The target is a META domain-containing protein from Lentzea.

Target sequence, possibly a single domain of the protein: MRELEGAWTVDGLVADGDVSPLPAGVKATISFEEGRIHVHGGCNSGSADGCEVDGRTITFGPLVSTLMLCGPDEMAVEHAVFTVLGRGEVTYRVDGEAVTLTNAEGAGLRLRR

Starting nanobody, numbered sequentially along its chain: QVQLQESGGGLVQAGGSLRLSCAASGNISLISATGWYRQAPGKEREFVASITRDGETNYADSVKGRFTISRDNAKNTVYLQMNSLKPEDTAVYYCAVRSLLSPEPYDYRIYWGQGTQVTVSS

Predicted complex (target, then binder):
């Protein structure tokens, strides 16, 4: 999917219909390239192969990542990010320059370039 | 279930050294990383250092060059060697482990020790 290709900064966590900013100093990113997703969740980084787009649905294979310990804020952001991606399926909505990913449980990530 | 036992805390003068130990028992085969955190009175718990199953280490900036984390796999024990101690290192030090609950990276639990007091006097 060409509109999603490249690197995105996670600038919000979506839960229960609300969007929360990330804690100060924590950075998380997601990028899409040929059949693959790369993610930095704040502490650990991971990837998934088999990325396909059908309409507004993105599916991908199992997420594999490093398994370190970091500070509490980094770990909390990582938990949220990996939980959104953990089922291997999200839908997306484009809103101007922002993109919001959500999973079937309503958890999501707001992305900006 | 994972149980953690810290030891090695105590009172030391500034410039001195201590070595903390964290012995793990129970279902330890799923531990992906072990680390140390600390909490001073009235402050939030903060990260100090960690070591992964593969031996990769991570340190907070405030302790780099002074603290060293290491692991003895035969004893299922992780050590924190603390050198050049300063009064601001005074805190309760907690051992923690990241333990997998499934193959999914988001599916884990953190187990905590009871803490050991480190007091650095001027």
């Amino acid at each position: 999917m060409r509109e999603l290709e490249g690197a995105w900064t996670v600038d919000g966590l979506v839960a229960d219909g609300d969007v929360s900013p990330l804690p100060a100093g924590v950075k998380a990113t997601i990028s899409f390239e040929e059949g693959r997703i790369h993610v930095h969740g704040g502490c650990n980084s991971g990837s998934a192969d088999g990325c396909e787009v059908d309409g507004r649905t993105i599916t991908f294979g199992p997420l594999v990542s490093t398994l370190m310990l970091c500070g509490p804020d980094e770990m909390a952001v990582e938990h949220a990010v990996f939980t959104v991606l953990g089922r291997g399926e999200v839908t997306y909505r484009v809103d101007g320059e922002a993109v919001t990913l959500t999973n079937a449980e309503g958890a999501g990530l707001r992305l900006r370039r | 279930q994972v149980q953690l036992q810290e030891s090695g805390g105590g009172l030391v003068q500034a410039g001195g050294s201590l070595r903390l130990s964290c012995a793990a028992s129970g279902n330890i085969s799923l531990i992906s990383a072990t680390g140390w955190y600390r909490q001073a009175p009235g402050k939030e718990r903060e990260f100090v250092a960690s070591i992964t199953r593969d031996g990769e280490t991570n340190y907070a900036d405030s302790v780099k060059g002074r603290f060293t984390i290491s692991r003895d796999n035969a004893k299922n024990t992780v050590y924190l060697q603390m050198n050049s101690l300063k009064p601001e290192d005074t805190a309760v030090y907690y051992c923690a482990v990241r333990s997998l609950l499934s193959p999914e990276p988001y599916d884990y639990r953190i187990y905590w020790g009871q803490g050991t007091q480190v007091t650095v006097s001027s």

All structures and effects on binding here are computed predictions, and none has been measured.

## Design 1: Y108R

The binder receives Y108R in CDR3, and the predicted outcome is a decline in binding. Tyr108 rests against Met75 in a target helix. Arginine instead hydrogen-bonds to target Ser65 and the Thr66 backbone and lies along Glu78 and Phe82. Elsewhere, binder Tyr37 meets Met75, Ile110 meets Leu69 and Glu104 pairs with Arg87, but binder Asn58 loses its hydrogen bond to the Leu69 backbone. The additions apparently do not repay what is given up, and the starting sequence remains the working design.

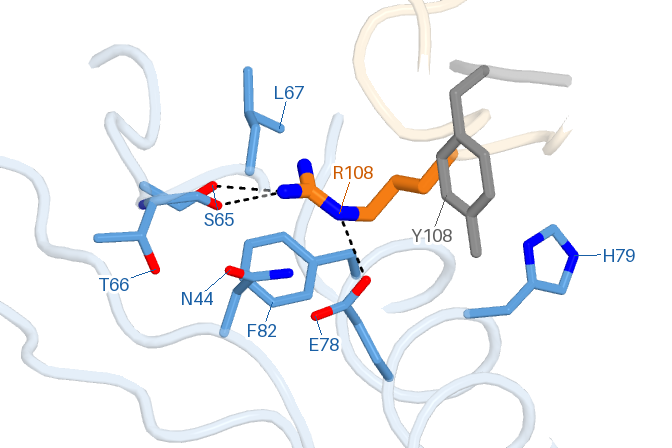
Y108R near target Ser65, Thr66, Glu78 and Phe82, with the old side chain gray, the new one orange and target residues blue. Each close-up shows one of several predicted models, with close polar atoms joined by dashes; the text counts only contacts that most of the models share.

## Design 2: R98F

Once R98F is made, the binder is expected to grip the target far more loosely than the working design does. Arg98 in CDR3 lies against target Leu67 and Leu69, hydrogen-bonds to the Met68 backbone and forms a salt bridge with Glu78, linking a target loop to the helix. Phenylalanine can make neither polar interaction, which probably explains why the variant cannot be placed reliably on the target. Arg98 stays.

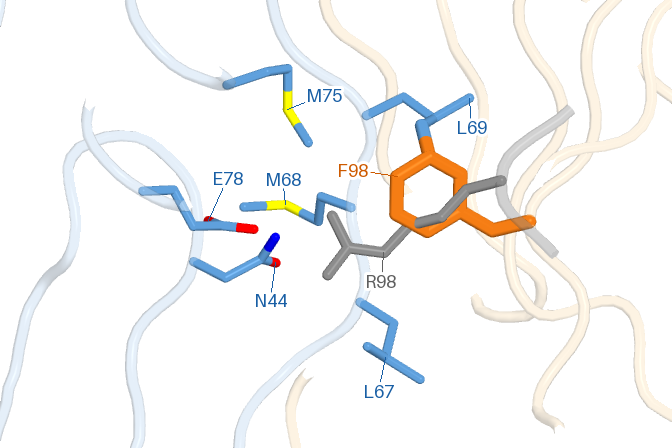
R98F with target Leu67, Met68, Leu69 and Glu78.

## Design 3: E104D

E104D leaves predicted binding essentially unchanged. The binder's Glu104, in CDR3, only grazes target Gly86, and the shorter aspartate makes no lasting contact. Shortening a side chain that contributes so little seems to cost nothing and gain nothing, so the working design keeps its glutamate.

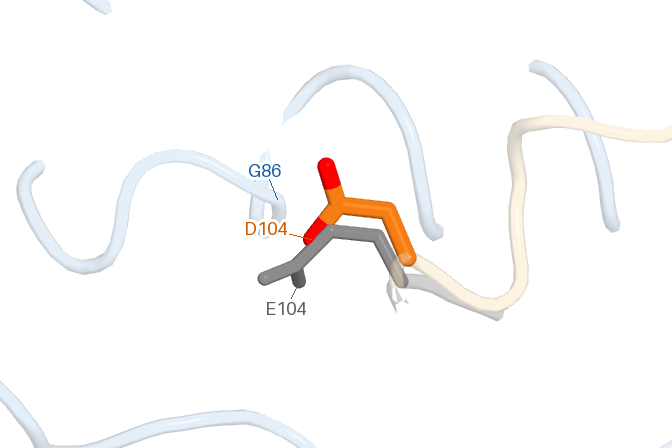
E104D beside target Gly86.

## Design 4: S32L

The substitution modeled here is S32L, and it appears to impair binding severely. Ser32 in CDR1 touches target Leu67 and hydrogen-bonds to its backbone. Leucine keeps the touch but cannot make the bond, while binder Arg98 loses contact with Leu67 and Tyr108 with Met75. These wider losses suggest that the bulkier side chain disturbs how the binder sits. It is not kept.

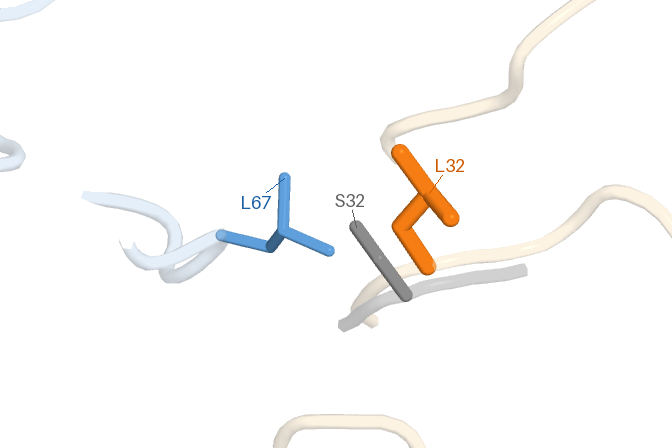
S32L beside target Leu67.

## Design 5: E104R and Y106R

After E104R and Y106R together, predicted binding improves. In the binder's CDR3, Arg104 turns a glancing contact with target Gly86 into a hydrogen bond to its backbone, though it also brings a positive charge near target Arg87. Tyr106 lies against target Phe82 and Gly86, whereas Arg106 lies along the helix at His79 and Phe82.

Arginine's long side chain suits both reaching a backbone carbonyl and covering a ring, but the gain cannot be assigned to either substitution alone. Both enter the working design.

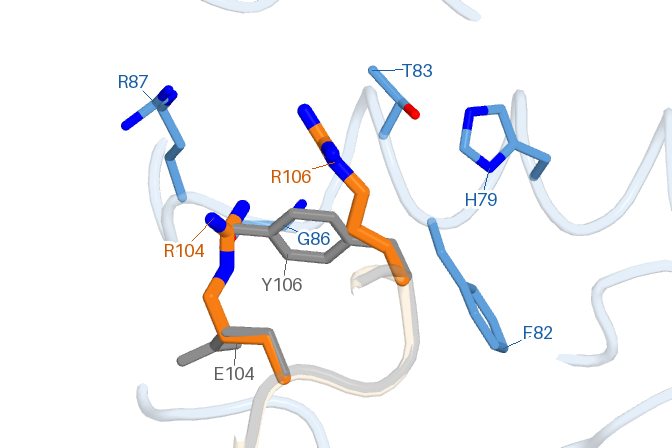
E104R and Y106R with target His79, Phe82, Gly86 and Arg87.

## Design 6: R98F

R98F is applied to the updated binder, and the computed result is a steep decline in binding. Here Arg98 touches target Leu69 and still bonds to the Met68 backbone and Glu78. With phenylalanine, no dependable binding arrangement emerges. The arginines at 104 and 106 evidently cannot make up for losing this link, and Arg98 is retained.

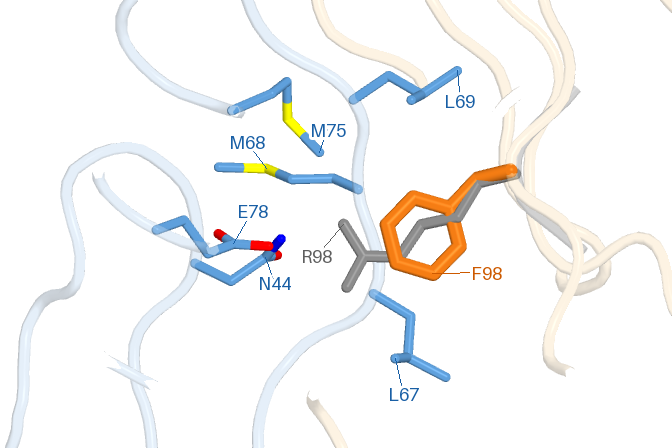
R98F in the updated binder, with target Met68, Leu69 and Glu78.

## Design 7: T52M and A96L

With T52M and A96L in place, the binder is predicted to hold the target much more loosely than the working design does. Thr52 in CDR2 rests against target Met68, and Ala96 at the base of CDR3 just brushes Leu69. Both replacements are larger, and the variant's position on the target becomes uncertain. Crowding of the target loop is plausible, but either substitution could be responsible. Neither is carried forward.

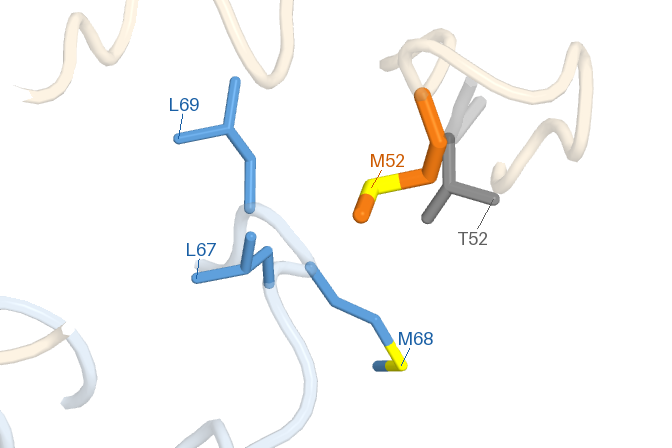
T52M with target Leu67, Met68 and Leu69.

## Design 8: P105V

P105V greatly weakens modeled binding. In the working design, Pro105 of CDR3 nestles against target Leu63, Ser65 and Phe82. Valine keeps the hydrophobic contacts with Leu63 and Phe82 and loses Ser65, a small difference for so large an effect. Proline also restricts the backbone, so it may hold CDR3 in a shape that valine cannot maintain. The proline stays.

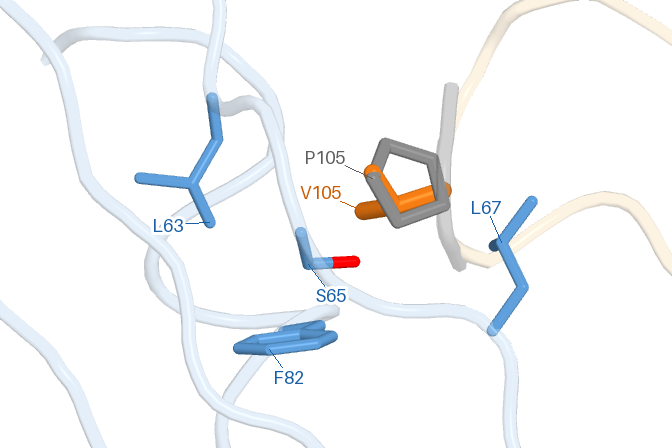
P105V with target Leu63, Ser65 and Phe82.

## Design 9: Y108R

Y108R is now modeled alongside Arg104 and Arg106, and it appears to impair binding badly. The binder trades its tyrosine's contact with target Met75 for a hydrogen bond to Ser65, a contact with Leu67 and a salt bridge with Glu78. Binder Ile110 gains Leu69 and Met75, but Ser50 loses its close fit against Leu69, Thr52 loses Met68 and Pro105 loses Ser65.

In both backgrounds, arginine at 108 makes attractive new bonds while existing contacts with the target loop give way, which may be the greater cost. Tyr108 is kept.

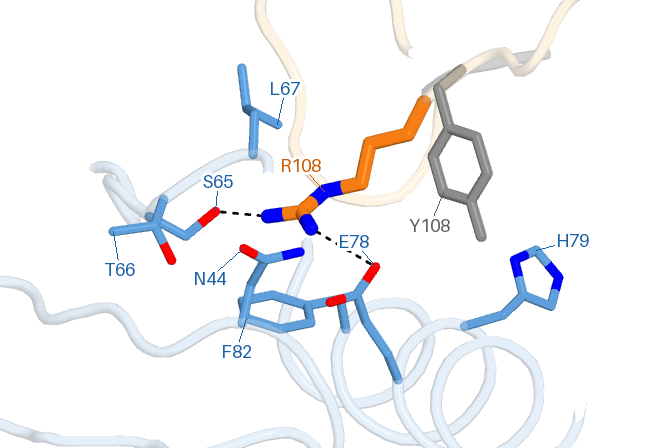
Y108R in the updated binder, with target Ser65, Leu67 and Glu78.

## Design 10: A33R

Following A33R, predicted binding deteriorates sharply. Ala33 in CDR1 fits against the hydrophobic target residues Met68 and Leu69, whereas the arginine variant has no trustworthy placement. A long, charged side chain probably finds neither room nor a polar partner where a methyl group fits. The working design keeps alanine.

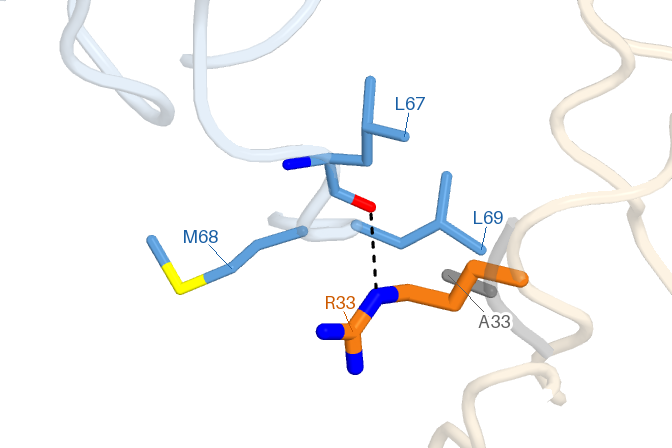
A33R with target Leu67, Met68 and Leu69.

## Design 11: S32A

The binder receives S32A, and the predicted outcome is no appreciable change in binding. Alanine still touches target Leu67 but gives up serine's hydrogen bond to that backbone, and framework Phe47 gains a contact with target Leu69. The bond therefore looks dispensable. Since leucine also removes it and fares far worse, small size is probably what matters at 32. With no gain from alanine, Ser32 remains.

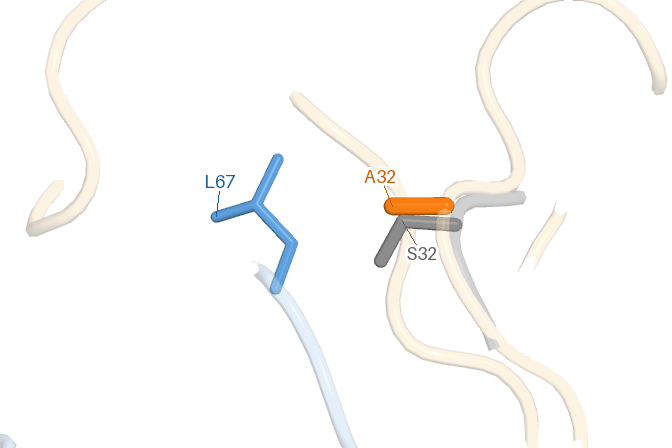
S32A beside target Leu67.

## Design 12: G35D

Once G35D is made, the binder's expected grip on the target is far looser than the working design's. Gly35, at the end of CDR1, makes only faint contact with target Leu69, and with aspartate the complex cannot be modeled with confidence. Glycine may matter for the space it leaves: aspartate adds both bulk and charge beside a hydrophobic residue. It is not adopted.

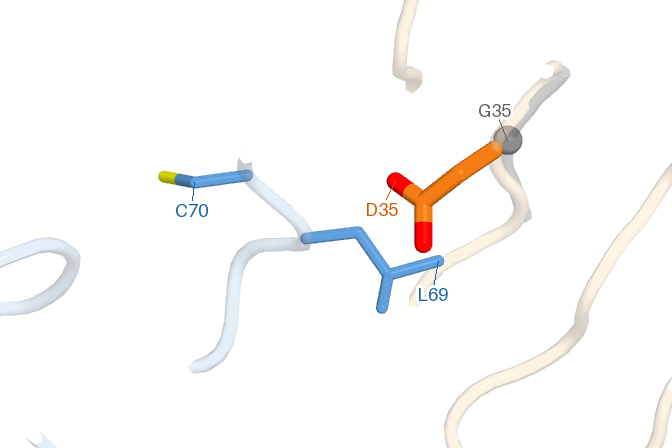
G35D near target Leu69 and Cys70, with the variant overlaid on the earlier design's pose.

## Design 13: S99Y

S99Y strengthens predicted binding. Neither serine nor tyrosine at this CDR3 position makes a persistent contact with the target, so the contacts do not explain the gain. Position 99 lies between binder Arg98 and Leu100, which both meet the target, and an indirect effect on CDR3's shape is possible but unproven. Tyr99 joins Arg104 and Arg106 in the working design.

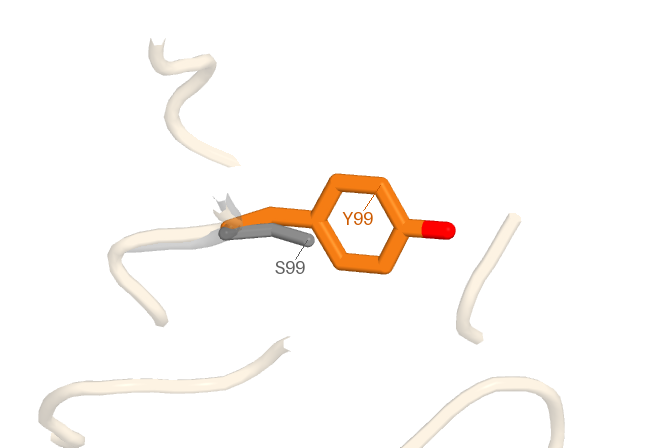
S99Y, with no target residue near enough to be drawn.

## Design 14: S32E and P105T

This model combines S32E and P105T, and the pair appears to impair binding heavily. Binder Glu32 still touches target Leu67 but lacks serine's backbone hydrogen bond, and Thr105 holds none of proline's contacts with Leu63, Ser65 and Phe82. More of CDR3 lets go as well: Arg104 loses its bond to Gly86, Arg106 loses His79 and Tyr108 loses Met75.

The result fits the apparent need for a small residue at 32 and proline at 105, although their shares cannot be separated. Both substitutions are dropped.

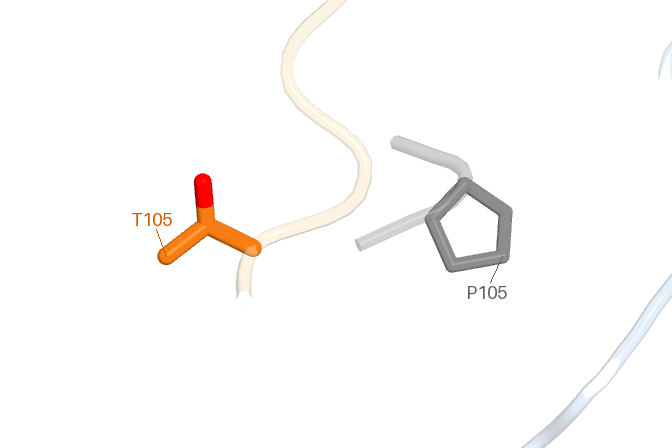
P105T, with the old binder overlaid on the new pose and no target residue near enough to be drawn.

## Design 15: G35K and R106Y

After G35K and R106Y, computed binding deteriorates greatly. Lysine fills the space where binder Gly35 skims target Leu69. Tyrosine replaces an arginine that, in the working design, runs along target His79, Phe82 and Thr83 and hydrogen-bonds to Thr83. The variant settles into no credible pose. Lysine is the likelier cause, since earlier designs dock with Tyr106 and G35D alone disrupts docking, but this pair cannot prove it. Neither is kept.

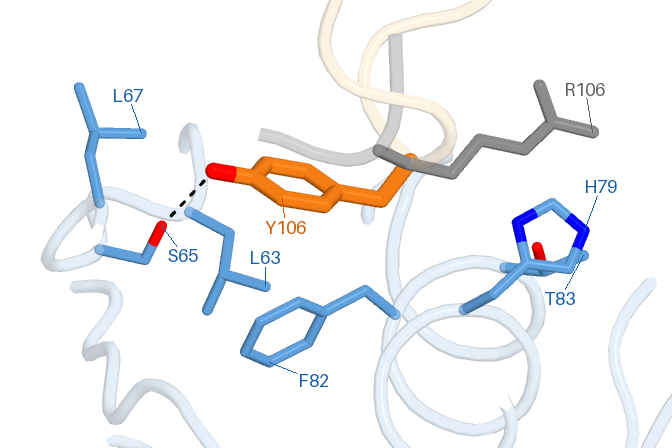
R106Y with target His79, Phe82 and Thr83.

## Design 16: G35S

G35S is introduced into the binder, and the predicted outcome is a large decline in binding. Serine is small and uncharged, yet putting it in place of the glycine beside target Leu69 again leaves the pose unresolved. Charge alone therefore cannot account for the results at 35. There may be no room for a side chain, or the binder may need glycine's backbone freedom. Gly35 stays.

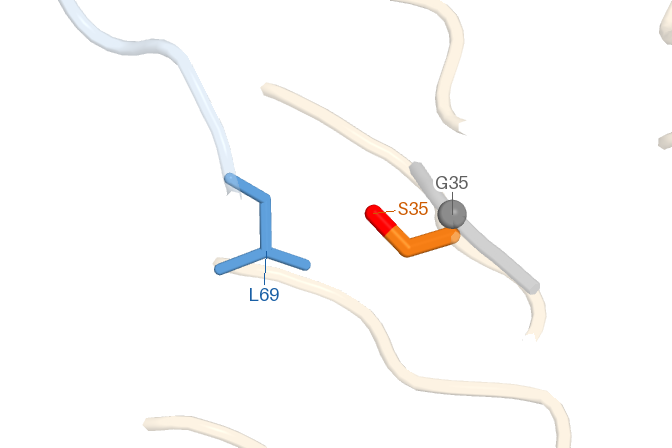
G35S beside target Leu69.

## Design 17: L100G and R104L

With L100G and R104L, the binder is expected to grip the target much more loosely than the working design does. Leu100 in CDR3 makes hydrophobic contact with target Leu67, which glycine scarcely reaches. Leu104 gives up arginine's bond to Gly86 and instead meets target Leu63, through close contact and a hydrogen bond between backbones. Binder Pro105 loses Leu63 and Ser65, and Arg106 loses His79, while Arg98 gains Met75 and Tyr108 gains Phe82.

CDR3 seems to shift into a poorer fit, though either substitution could drive this. The working design is unchanged.

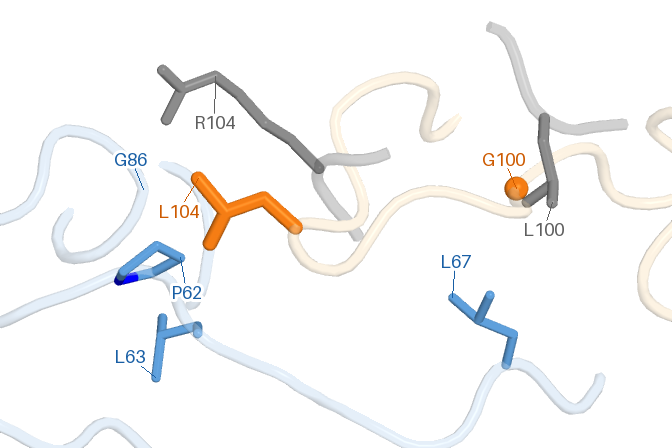
L100G and R104L with target Leu63, Leu67 and Gly86.

## Design 18: R106D

R106D strengthens modeled binding. Binder Asp106 keeps arginine's contacts with target Phe82 and Thr83, gives up His79 and the hydrogen bond to Thr83, and forms a salt bridge with Arg87. Binder Arg104 loses its bond to the Gly86 backbone. The likely benefit is charge complementarity: a patch with binder arginines close to a target arginine now has an acid to balance them. Asp106 is carried forward.

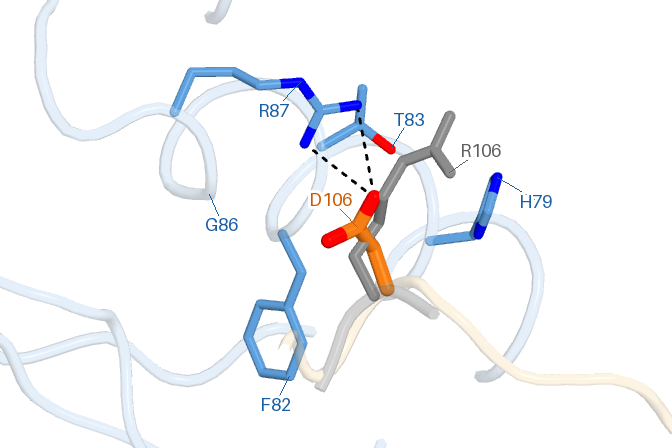
R106D with target His79, Phe82, Thr83 and Arg87.

## The final design

Design 18 is the best overall, differing from the start by S99Y, E104R and Y106D. Its interface is modeled with confidence, and it is predicted to bind far better than the starting nanobody.

Final sequence: QVQLQESGGGLVQAGGSLRLSCAASGNISLISATGWYRQAPGKEREFVASITRDGETNYADSVKGRFTISRDNAKNTVYLQMNSLKPEDTAVYYCAVRYLLSPRPDDYRIYWGQGTQVTVSS

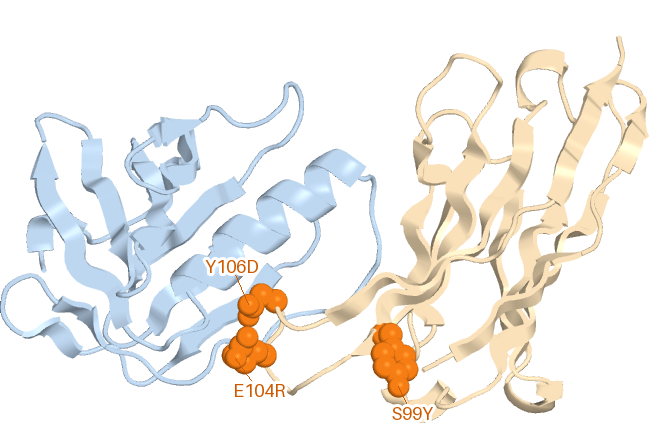
The whole final complex, with the target pale blue, the binder pale orange and side chains that differ from the start shown as orange spheres.

## What this target wants from a binder

The predictions favor a close fit around the target loop from Leu67 to Gly71. Binder Tyr37, Ser50 and Asn58 hydrogen-bond to its backbone, while Ala33, Phe47, Thr52 and Leu100 supply close contacts. The roles of Tyr37, Phe47, Ser50 and Asn58 rest on the modeled structure alone, and Thr52 and Leu100 are changed only in pairs. Beside this loop, the predictions favor very small side chains: serine or alanine at 32, alanine at 33 and glycine at 35.

In CDR3, they favor arginine at 98 to join the target's Met68 backbone to Glu78, proline at 105 against Leu63, Ser65 and Phe82, and tyrosine at 108 against Met75. Aspartate at 106 is preferred, probably because it pairs with target Arg87. Tyr99 helps for reasons the contacts do not reveal. Arg104 is less certain, since its effect is never isolated and it ends up near Arg87 without its bond to Gly86.

The predictions argue against adding bulk beside the target's Leu67 to Leu69, replacing binder Arg98 or Pro105, and accepting new polar bonds, such as those of Arg108, that come at the expense of the existing fit on the loop.